# Designing a minibinder against a HicB-like antitoxin

The starting design is an 89-residue helical minibinder, and its target is a HicB-like antitoxin domain-containing protein from Lactobacillus. Every structure and binding outcome here is a computed prediction, with no experimental measurement behind it.

Target sequence: MRERIVTYPAIFKPIEDNVYFISFPDVKGAITEGHGLKDAFEMAADAWGTILFDEKKLPKMTDPAEIKIEDPGAFVALVSTDLTKSAANFEKTVRKNVTVPAKLPLQAEKKKINFSKVLTEALREKLNYQ

Starting binder sequence: GRRERLRKEARELLEEIIDDERIFKKRFRRYFSEEDIKKIREGLREVMSDKELQKKYEKAMEEGEKNKELRRAFGPVFIYLRASGKENQ

Backbone model:
């Protein structure tokens, strides 16, 4: 498979002890949170592949030197992702779901959390029953 | 202050995602079906307009943020709730 390495600047902002708010000015929807710097870079690297892997036109990369940082402790770093791997990961998930409902627990032996149920219950006031 | 600016930024970025159905689907499709994405999107609209709901969901955020896959899926929501939960208590 051919690599499709694409790079965008990320803005890392500390929001409390050891927690980073991460955003990408060039990629709408690529917002994530990291706990510690190592985790923050890992989360940033995974933030936009699912958004962009099937886009016909990719966003233009903003020159990181033009990004103004006025927030103390914030910084800019370039983050690269292989969109070919992003597409392969998505297709593998879709193919596995052809014969079952289109839901995304990770593959069967690693099934852990029903992501839709956790957030849906949180958002629907079900915590009031406790 | 700095915390209020972060809250405003997080809110604006999350609203941009919620208001753009195409981007919202692409942001959440890694882990969720289209049917579940519709439920998530409608639920998030309710939370964004209701501070009492935001307080009720902070506990779910505290548990969810410990899980890396949930942070991949719901990071924008966790950031917003974190910033909003500390405003004007």

The binder's helix 1 lies across the target's Lys13, Phe21 and Ile31. Helix 2 presents basic side chains to the target's Asp46, Asp54 and Glu55. Helix 5 runs along the target's strands and the helix bearing Asp39 and Met43, while helix 4 reaches toward target Leu123.

Each trial mutates the current lead, the best design so far, and is compared with it. Mutated residues always belong to the binder, and the partners they contact belong to the target.

## Trial 1: Position 29

The arginine 29 to leucine variant shows unchanged predicted binding. In helix 2, Arg29 forms a salt bridge with target Asp54, hydrogen-bonds to the Thr50 backbone and rests against Phe53 and Phe90. Leucine trades these for contacts with Val94 and Asn97. A well-connected residue can apparently be replaceable.

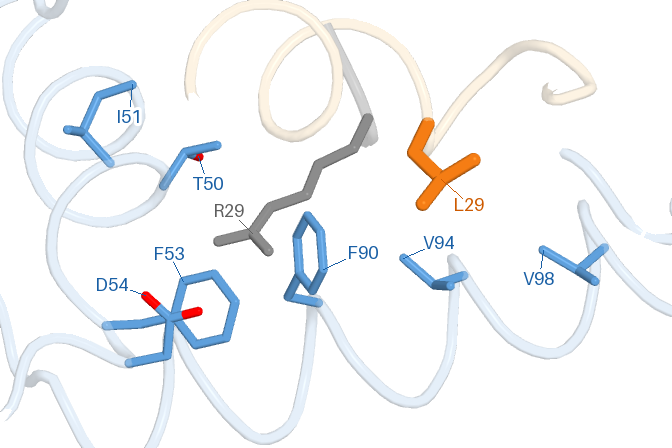
Arginine 29 to leucine near Phe53, Asp54 and Val94, with the old side chain gray, the new one orange and target residues blue. Only one of the repeated predictions is pictured each time, with dashes for its possible hydrogen bonds; the description keeps to bonds found in a majority of the models.

## Trial 2: Positions 68, 76 and 82

Checked in silico, lysine 68 to alanine, proline 76 to tryptophan and arginine 82 to tyrosine together look like a large downgrade. All lie in helix 5. Alanine loses the salt bridges to target Asp39 and Glu42, and tyrosine loses those to Glu16 and Glu33. The bulky tryptophan reaches Thr32 as well as Ile31, and the binder shifts. Lost charge pairing and crowding are both plausible causes.

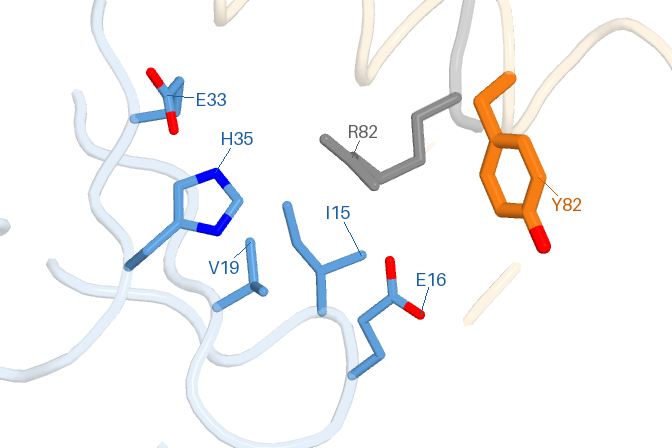
Arginine 82 to tyrosine beside target Ile15, Glu16, Val19 and Glu33.

## Trial 3: Positions 9, 29 and 74

The binder with glutamate 9 to aspartate, arginine 29 to lysine and phenylalanine 74 to tyrosine is expected to bind far less avidly than the current lead. In helix 1, the shorter Asp9 still pairs with target Lys13 but leaves Phe21. Lys29 retains the bridge to Asp54. In helix 5, Tyr74 moves from Leu119 to Leu104 as the pose changes. Its hydroxyl may suit this nonpolar surface poorly, but that effect is not isolated.

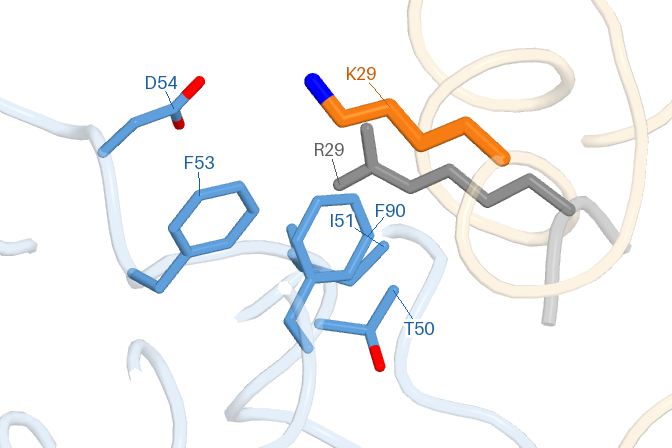
Arginine 29 to lysine beside target Thr50, Phe53, Asp54 and Phe90.

## Trial 4: Positions 59, 68 and 71

The variant combining lysine 59 to asparagine, lysine 68 to arginine and arginine 71 to asparagine shows greatly reduced predicted binding. Position 59, in helix 4, has no stable partner either way. In helix 5, Arg68 keeps only the bridge to target Glu42, while Asn71 exchanges His35 and Asp39 for Glu33. Neither now pairs with Asp39, which may help explain why the binder moves.

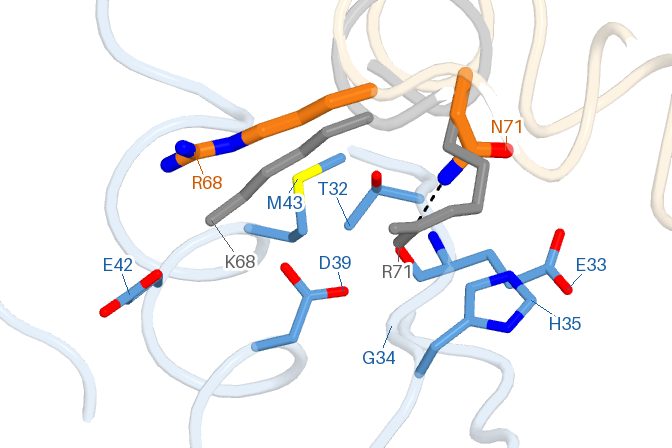
Arginine 71 to asparagine and lysine 68 to arginine near target Glu33, His35, Asp39 and Glu42.

## Trial 5: Position 46

In silico, glutamate 46 to methionine looks like a wash. Neither side chain makes lasting contact with the target from this spot in helix 3. The pose shifts, but the added nonpolar surface finds no partner.

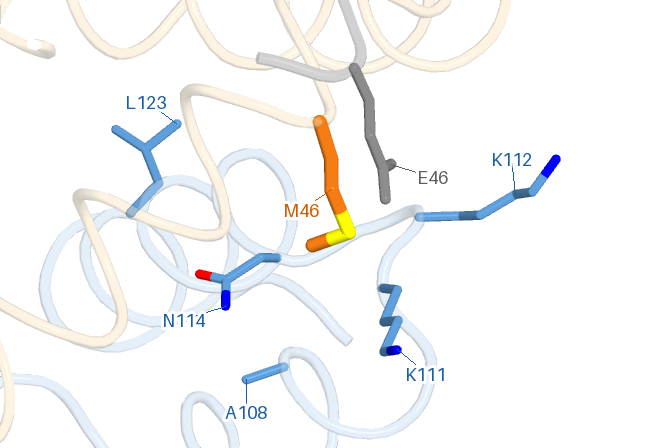
Glutamate 46 to methionine, shown with target Lys111, Lys112 and Asn114.

## Trial 6: Positions 29, 68 and 70

With arginine 29 to glycine, lysine 68 to arginine and leucine 70 to tyrosine, the binder is predicted to bind about as avidly as the current lead. Gly29 gives up the arginine's contacts, again suggesting that they are dispensable. Arg68 bridges both target Asp39 and Glu42 this time, so it is unlikely to explain trial 4 alone. In helix 5, Tyr70 meets Phe115 just as leucine does.

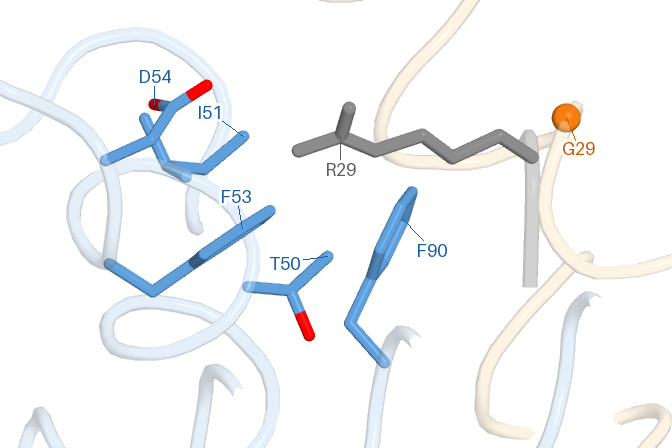
Arginine 29 to glycine near target Thr50, Phe53, Asp54 and Phe90.

## Trial 7: Position 31

The tyrosine 31 to phenylalanine variant shows improved predicted binding and becomes the current lead. This helix 2 tyrosine has no persistent target contact, and phenylalanine only grazes Lys126, so direct contacts do not explain the gain. Removing the hydroxyl may let the binder settle differently: the pose shifts, bringing binder Tyr57 against target Ser116 and binder Ile79 against target Ile15.

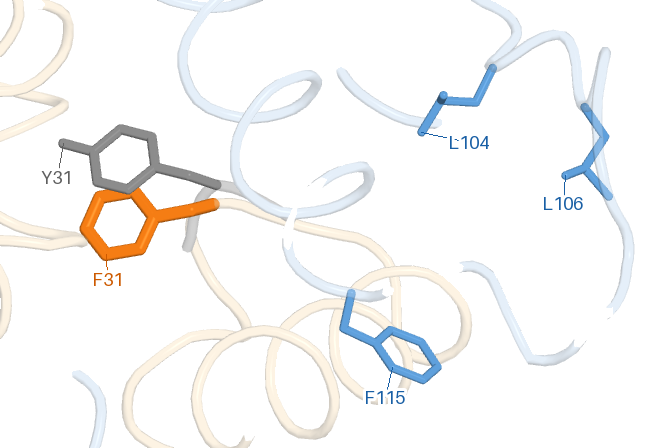
Tyrosine 31 to phenylalanine, shown with target Leu104, Leu106 and Phe115.

## Trial 8: Position 68

Modelled alone, lysine 68 to methionine looks like an even trade. Methionine is long but uncharged, so the bridges to target Asp39 and Glu42 disappear, leaving faint contact with Asp39 and Met43. Binder Arg71 gains a bridge to target Glu33, perhaps compensating. Losing this lysine's charge therefore seems insufficient to explain trial 2.

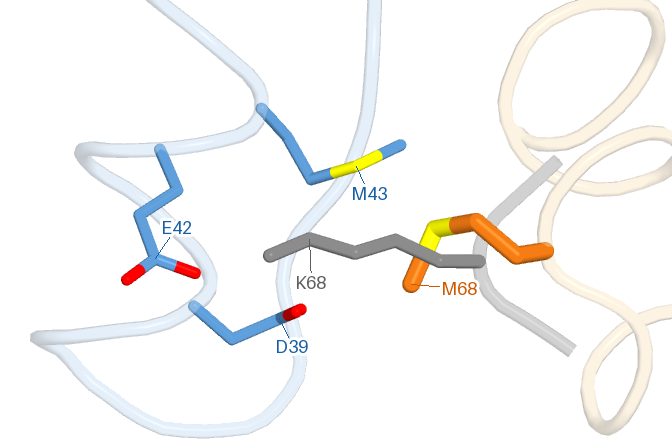
Lysine 68 to methionine beside target Asp39, Glu42 and Met43.

## Trial 9: Positions 10, 56 and 79

The binder with alanine 10 to isoleucine, lysine 56 to glutamate and isoleucine 79 to alanine is expected to bind more avidly, and all three mutations carry forward. In helix 1, Ile10 sits against target Phe21, which alanine only brushes in the previous lead. In helix 4, Glu56 comes just within reach of Arg124, a better charge match than lysine. In helix 5, the smaller Ala79 leaves Ile15, keeps Phe21 and gains a backbone hydrogen bond to Glu33. The fit around Phe21 may be better, but no single mutation can take the credit.

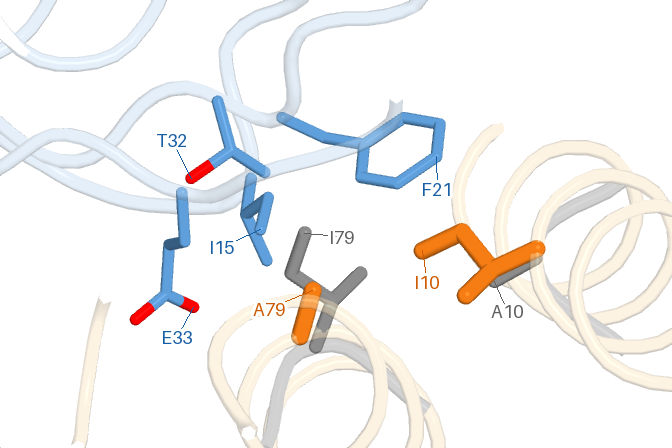
Isoleucine 79 to alanine and alanine 10 to isoleucine around target Ile15, Phe21 and Glu33.

## Trial 10: Position 78

The phenylalanine 78 to asparagine variant shows essentially unchanged predicted binding. Both residues only skim target Glu33 from helix 5, so the aromatic ring seems to add little to the interface.

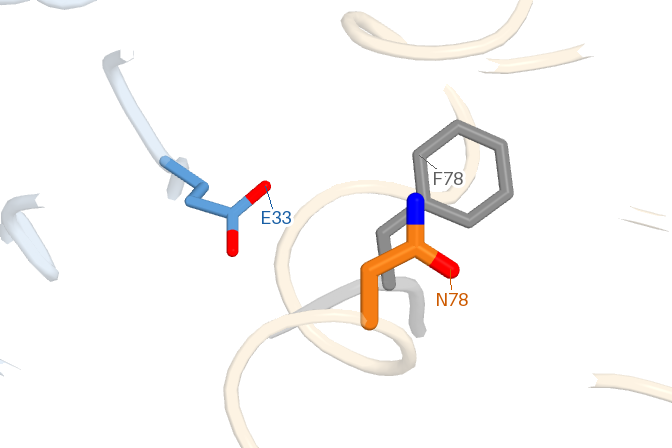
Phenylalanine 78 to asparagine near target Glu33.

## Trial 11: Position 27

Checked in silico, arginine 27 to glutamine looks like a downgrade. From helix 2, Arg27 hydrogen-bonds to the backbone of target Gly29 and Ile31 and lies against Ile51. The shorter glutamine manages only glancing contacts, and the pose shifts. As this is a lone mutation, it is good evidence that arginine's reach and hydrogen-bond donors help anchor the binder.

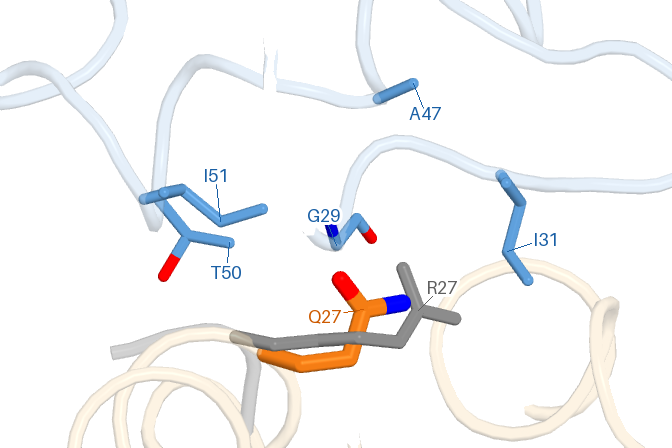
Arginine 27 to glutamine among target Gly29, Ile31 and Ile51.

## Trial 12: Positions 23, 46 and 82

With isoleucine 23 to glutamate, glutamate 46 to histidine and arginine 82 to isoleucine, the binder is predicted to bind less avidly than the current lead. In helix 2, Glu23 preserves the contact with target Lys28. His46 loses the hydrogen bond that glutamate now makes to the Ser116 backbone. Ile82 still touches Ile15 and Val19 but cannot form salt bridges with Glu16 and Glu33. This echoes trial 2, though neither trial isolates Arg82.

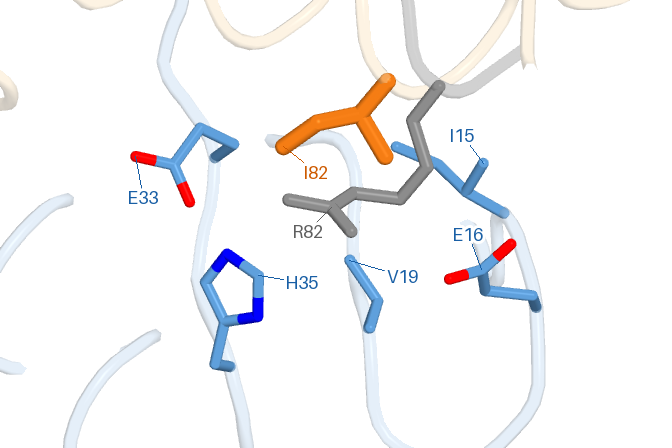
Arginine 82 to isoleucine beside target Ile15, Glu16, Val19 and Glu33.

## Trial 13: Positions 13, 56 and 72

The variant with leucine 13 to valine, glutamate 56 to glutamine and arginine 72 to isoleucine shows reduced predicted binding. In helix 1, the shorter Val13 keeps target Ile31 but loses Phe21. Gln56 gains a hydrogen bond to Ser116. In helix 5, Ile72 stays against Met43 but forfeits the salt bridge to Asp46. Either loss could outweigh the new bond.

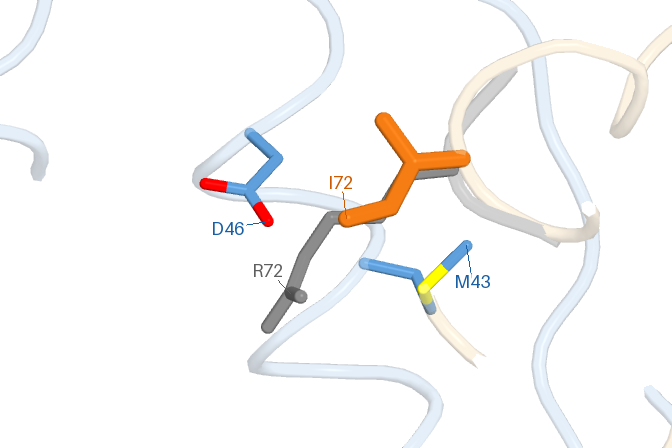
Arginine 72 to isoleucine beside target Met43 and Asp46.

## Trial 14: Position 71

In silico, arginine 71 to histidine looks neutral. Histidine keeps the contacts with target His35 and Met43 and replaces the Asp39 salt bridge with a hydrogen bond to Glu33. Binder Lys68 remains paired with Asp39, which may distinguish this case from trial 4.

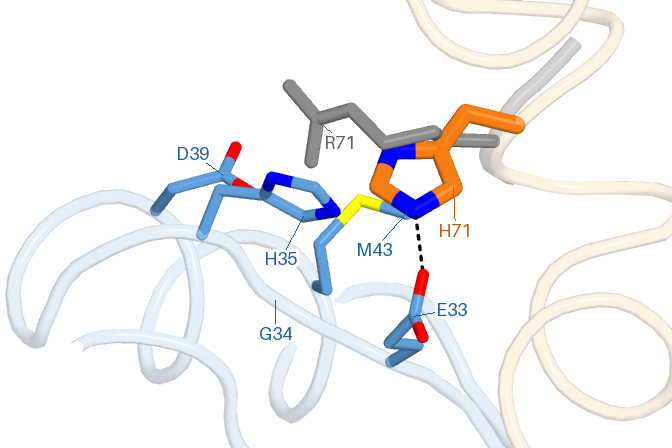
Arginine 71 to histidine among target Glu33, His35, Asp39 and Met43.

## Trial 15: Position 60

The binder with alanine 60 to glutamine is expected to bind about as avidly as the current lead. In helix 4, Ala60 makes only marginal contact with target Thr120, and the longer glutamine finds no regular partner, so little is gained or lost.

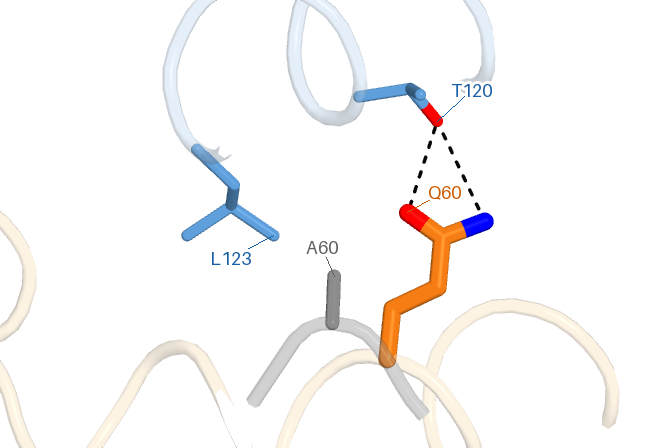
Alanine 60 to glutamine near target Thr120 and Leu123.

## Trial 16: Positions 29, 30 and 32

The variant with arginine 29 to asparagine, arginine 30 to asparagine and phenylalanine 32 to valine shows reduced predicted binding. The asparagines lose the salt bridges to target Asp54 and Asp46, while loop position 32 remains at the fringe of Val98. Binder Arg27 also loses its bond to the Gly29 backbone. Since position 29 tolerates other replacements, suspicion falls more on positions 30 and 32, or on the combination.

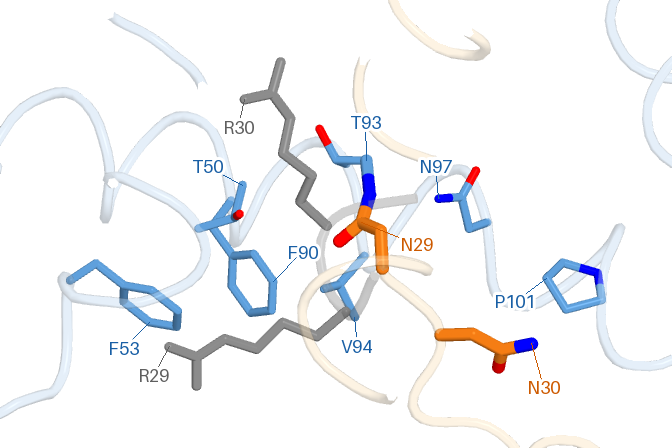
Arginines 29 and 30 to asparagine near target Thr50, Phe90, Val94 and Pro101.

## Trial 17: Position 16

Modelled alone, glutamate 16 to glutamine looks like a wash. In helix 1, Glu16 lies against target Lys28 without forming a salt bridge, and glutamine loosens that contact. Binder Asp20 already pairs with Lys28, which may make this charge redundant.

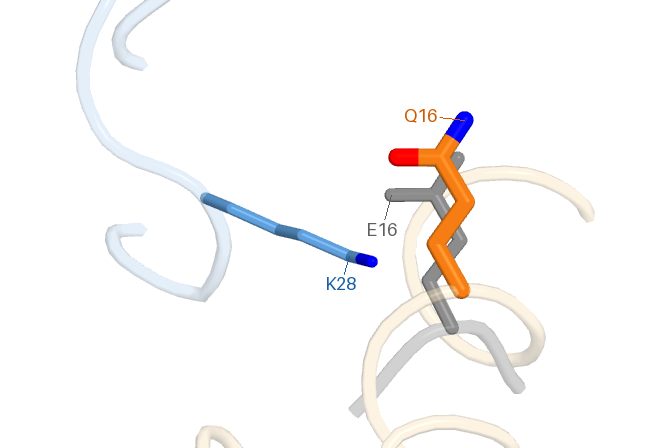
Glutamate 16 to glutamine beside target Lys28.

## Trial 18: Positions 64, 65 and 74

With glycine 64 to serine, glutamate 65 to glutamine and phenylalanine 74 to methionine, the binder is predicted to bind about as avidly as the current lead. In helix 4, position 64 stays clear of the target, while Gln65 keeps His35 and removes a like-charge encounter with Glu33. Met74 holds Leu119 but loses Leu123. These effects may cancel, or each may be small.

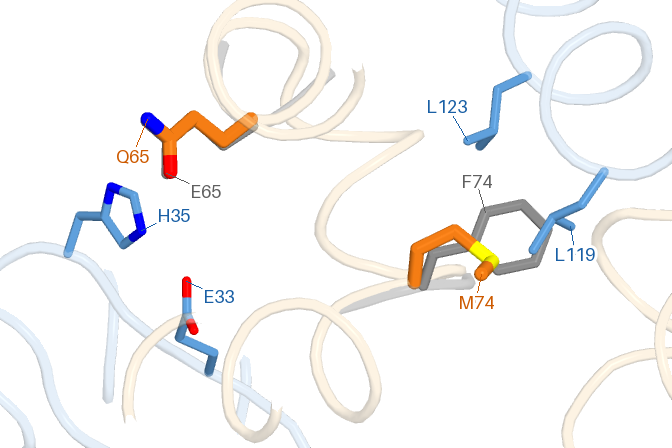
Phenylalanine 74 to methionine and glutamate 65 to glutamine, with target Glu33, His35, Leu119 and Leu123.

## The final design

The best design comes from trial 9 and carries tyrosine 31 to phenylalanine, alanine 10 to isoleucine, lysine 56 to glutamate and isoleucine 79 to alanine. It is predicted to bind better than the starting design, with a confidently modelled interface.

Final binder sequence: GRRERLRKEIRELLEEIIDDERIFKKRFRRFFSEEDIKKIREGLREVMSDKELQKEYEKAMEEGEKNKELRRAFGPVFAYLRASGKENQ

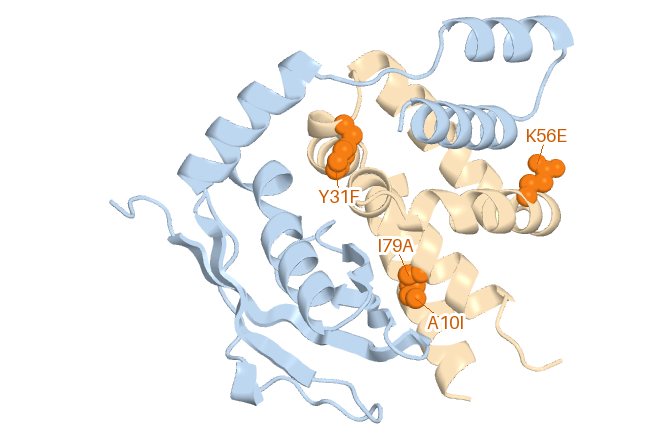
The final complex, with the target pale blue, the binder pale orange and the side chains that differ from the start as orange spheres.

## What this target wants from a binder

The predictions favor nonpolar cover for target Phe21 and Ile31, supplied by binder Ile10 and Leu13 with a small Ala79 alongside. They also favor phenylalanine over tyrosine at binder position 31. At position 74, which faces target Leu119, phenylalanine or methionine appears acceptable.

Among polar contacts, the clearest preference is for binder Arg27, which reaches the backbone of target Gly29 and Ile31. The predictions also favor keeping binder Arg30 and Arg72 at target Asp46, and binder Arg82 at target Glu16 and Glu33, although this evidence comes from combined mutations. Binder positions 16, 29, 60, 68, 71 and 78 each tolerate at least one substitution.

The changes to avoid, on these predictions, are shortening Arg27 and stripping several basic residues from the target's acidic patches at once. Tryptophan at binder position 76, tyrosine at 74 and valine at 13 also deserve caution, as each appears only in a combination predicted to bind more weakly.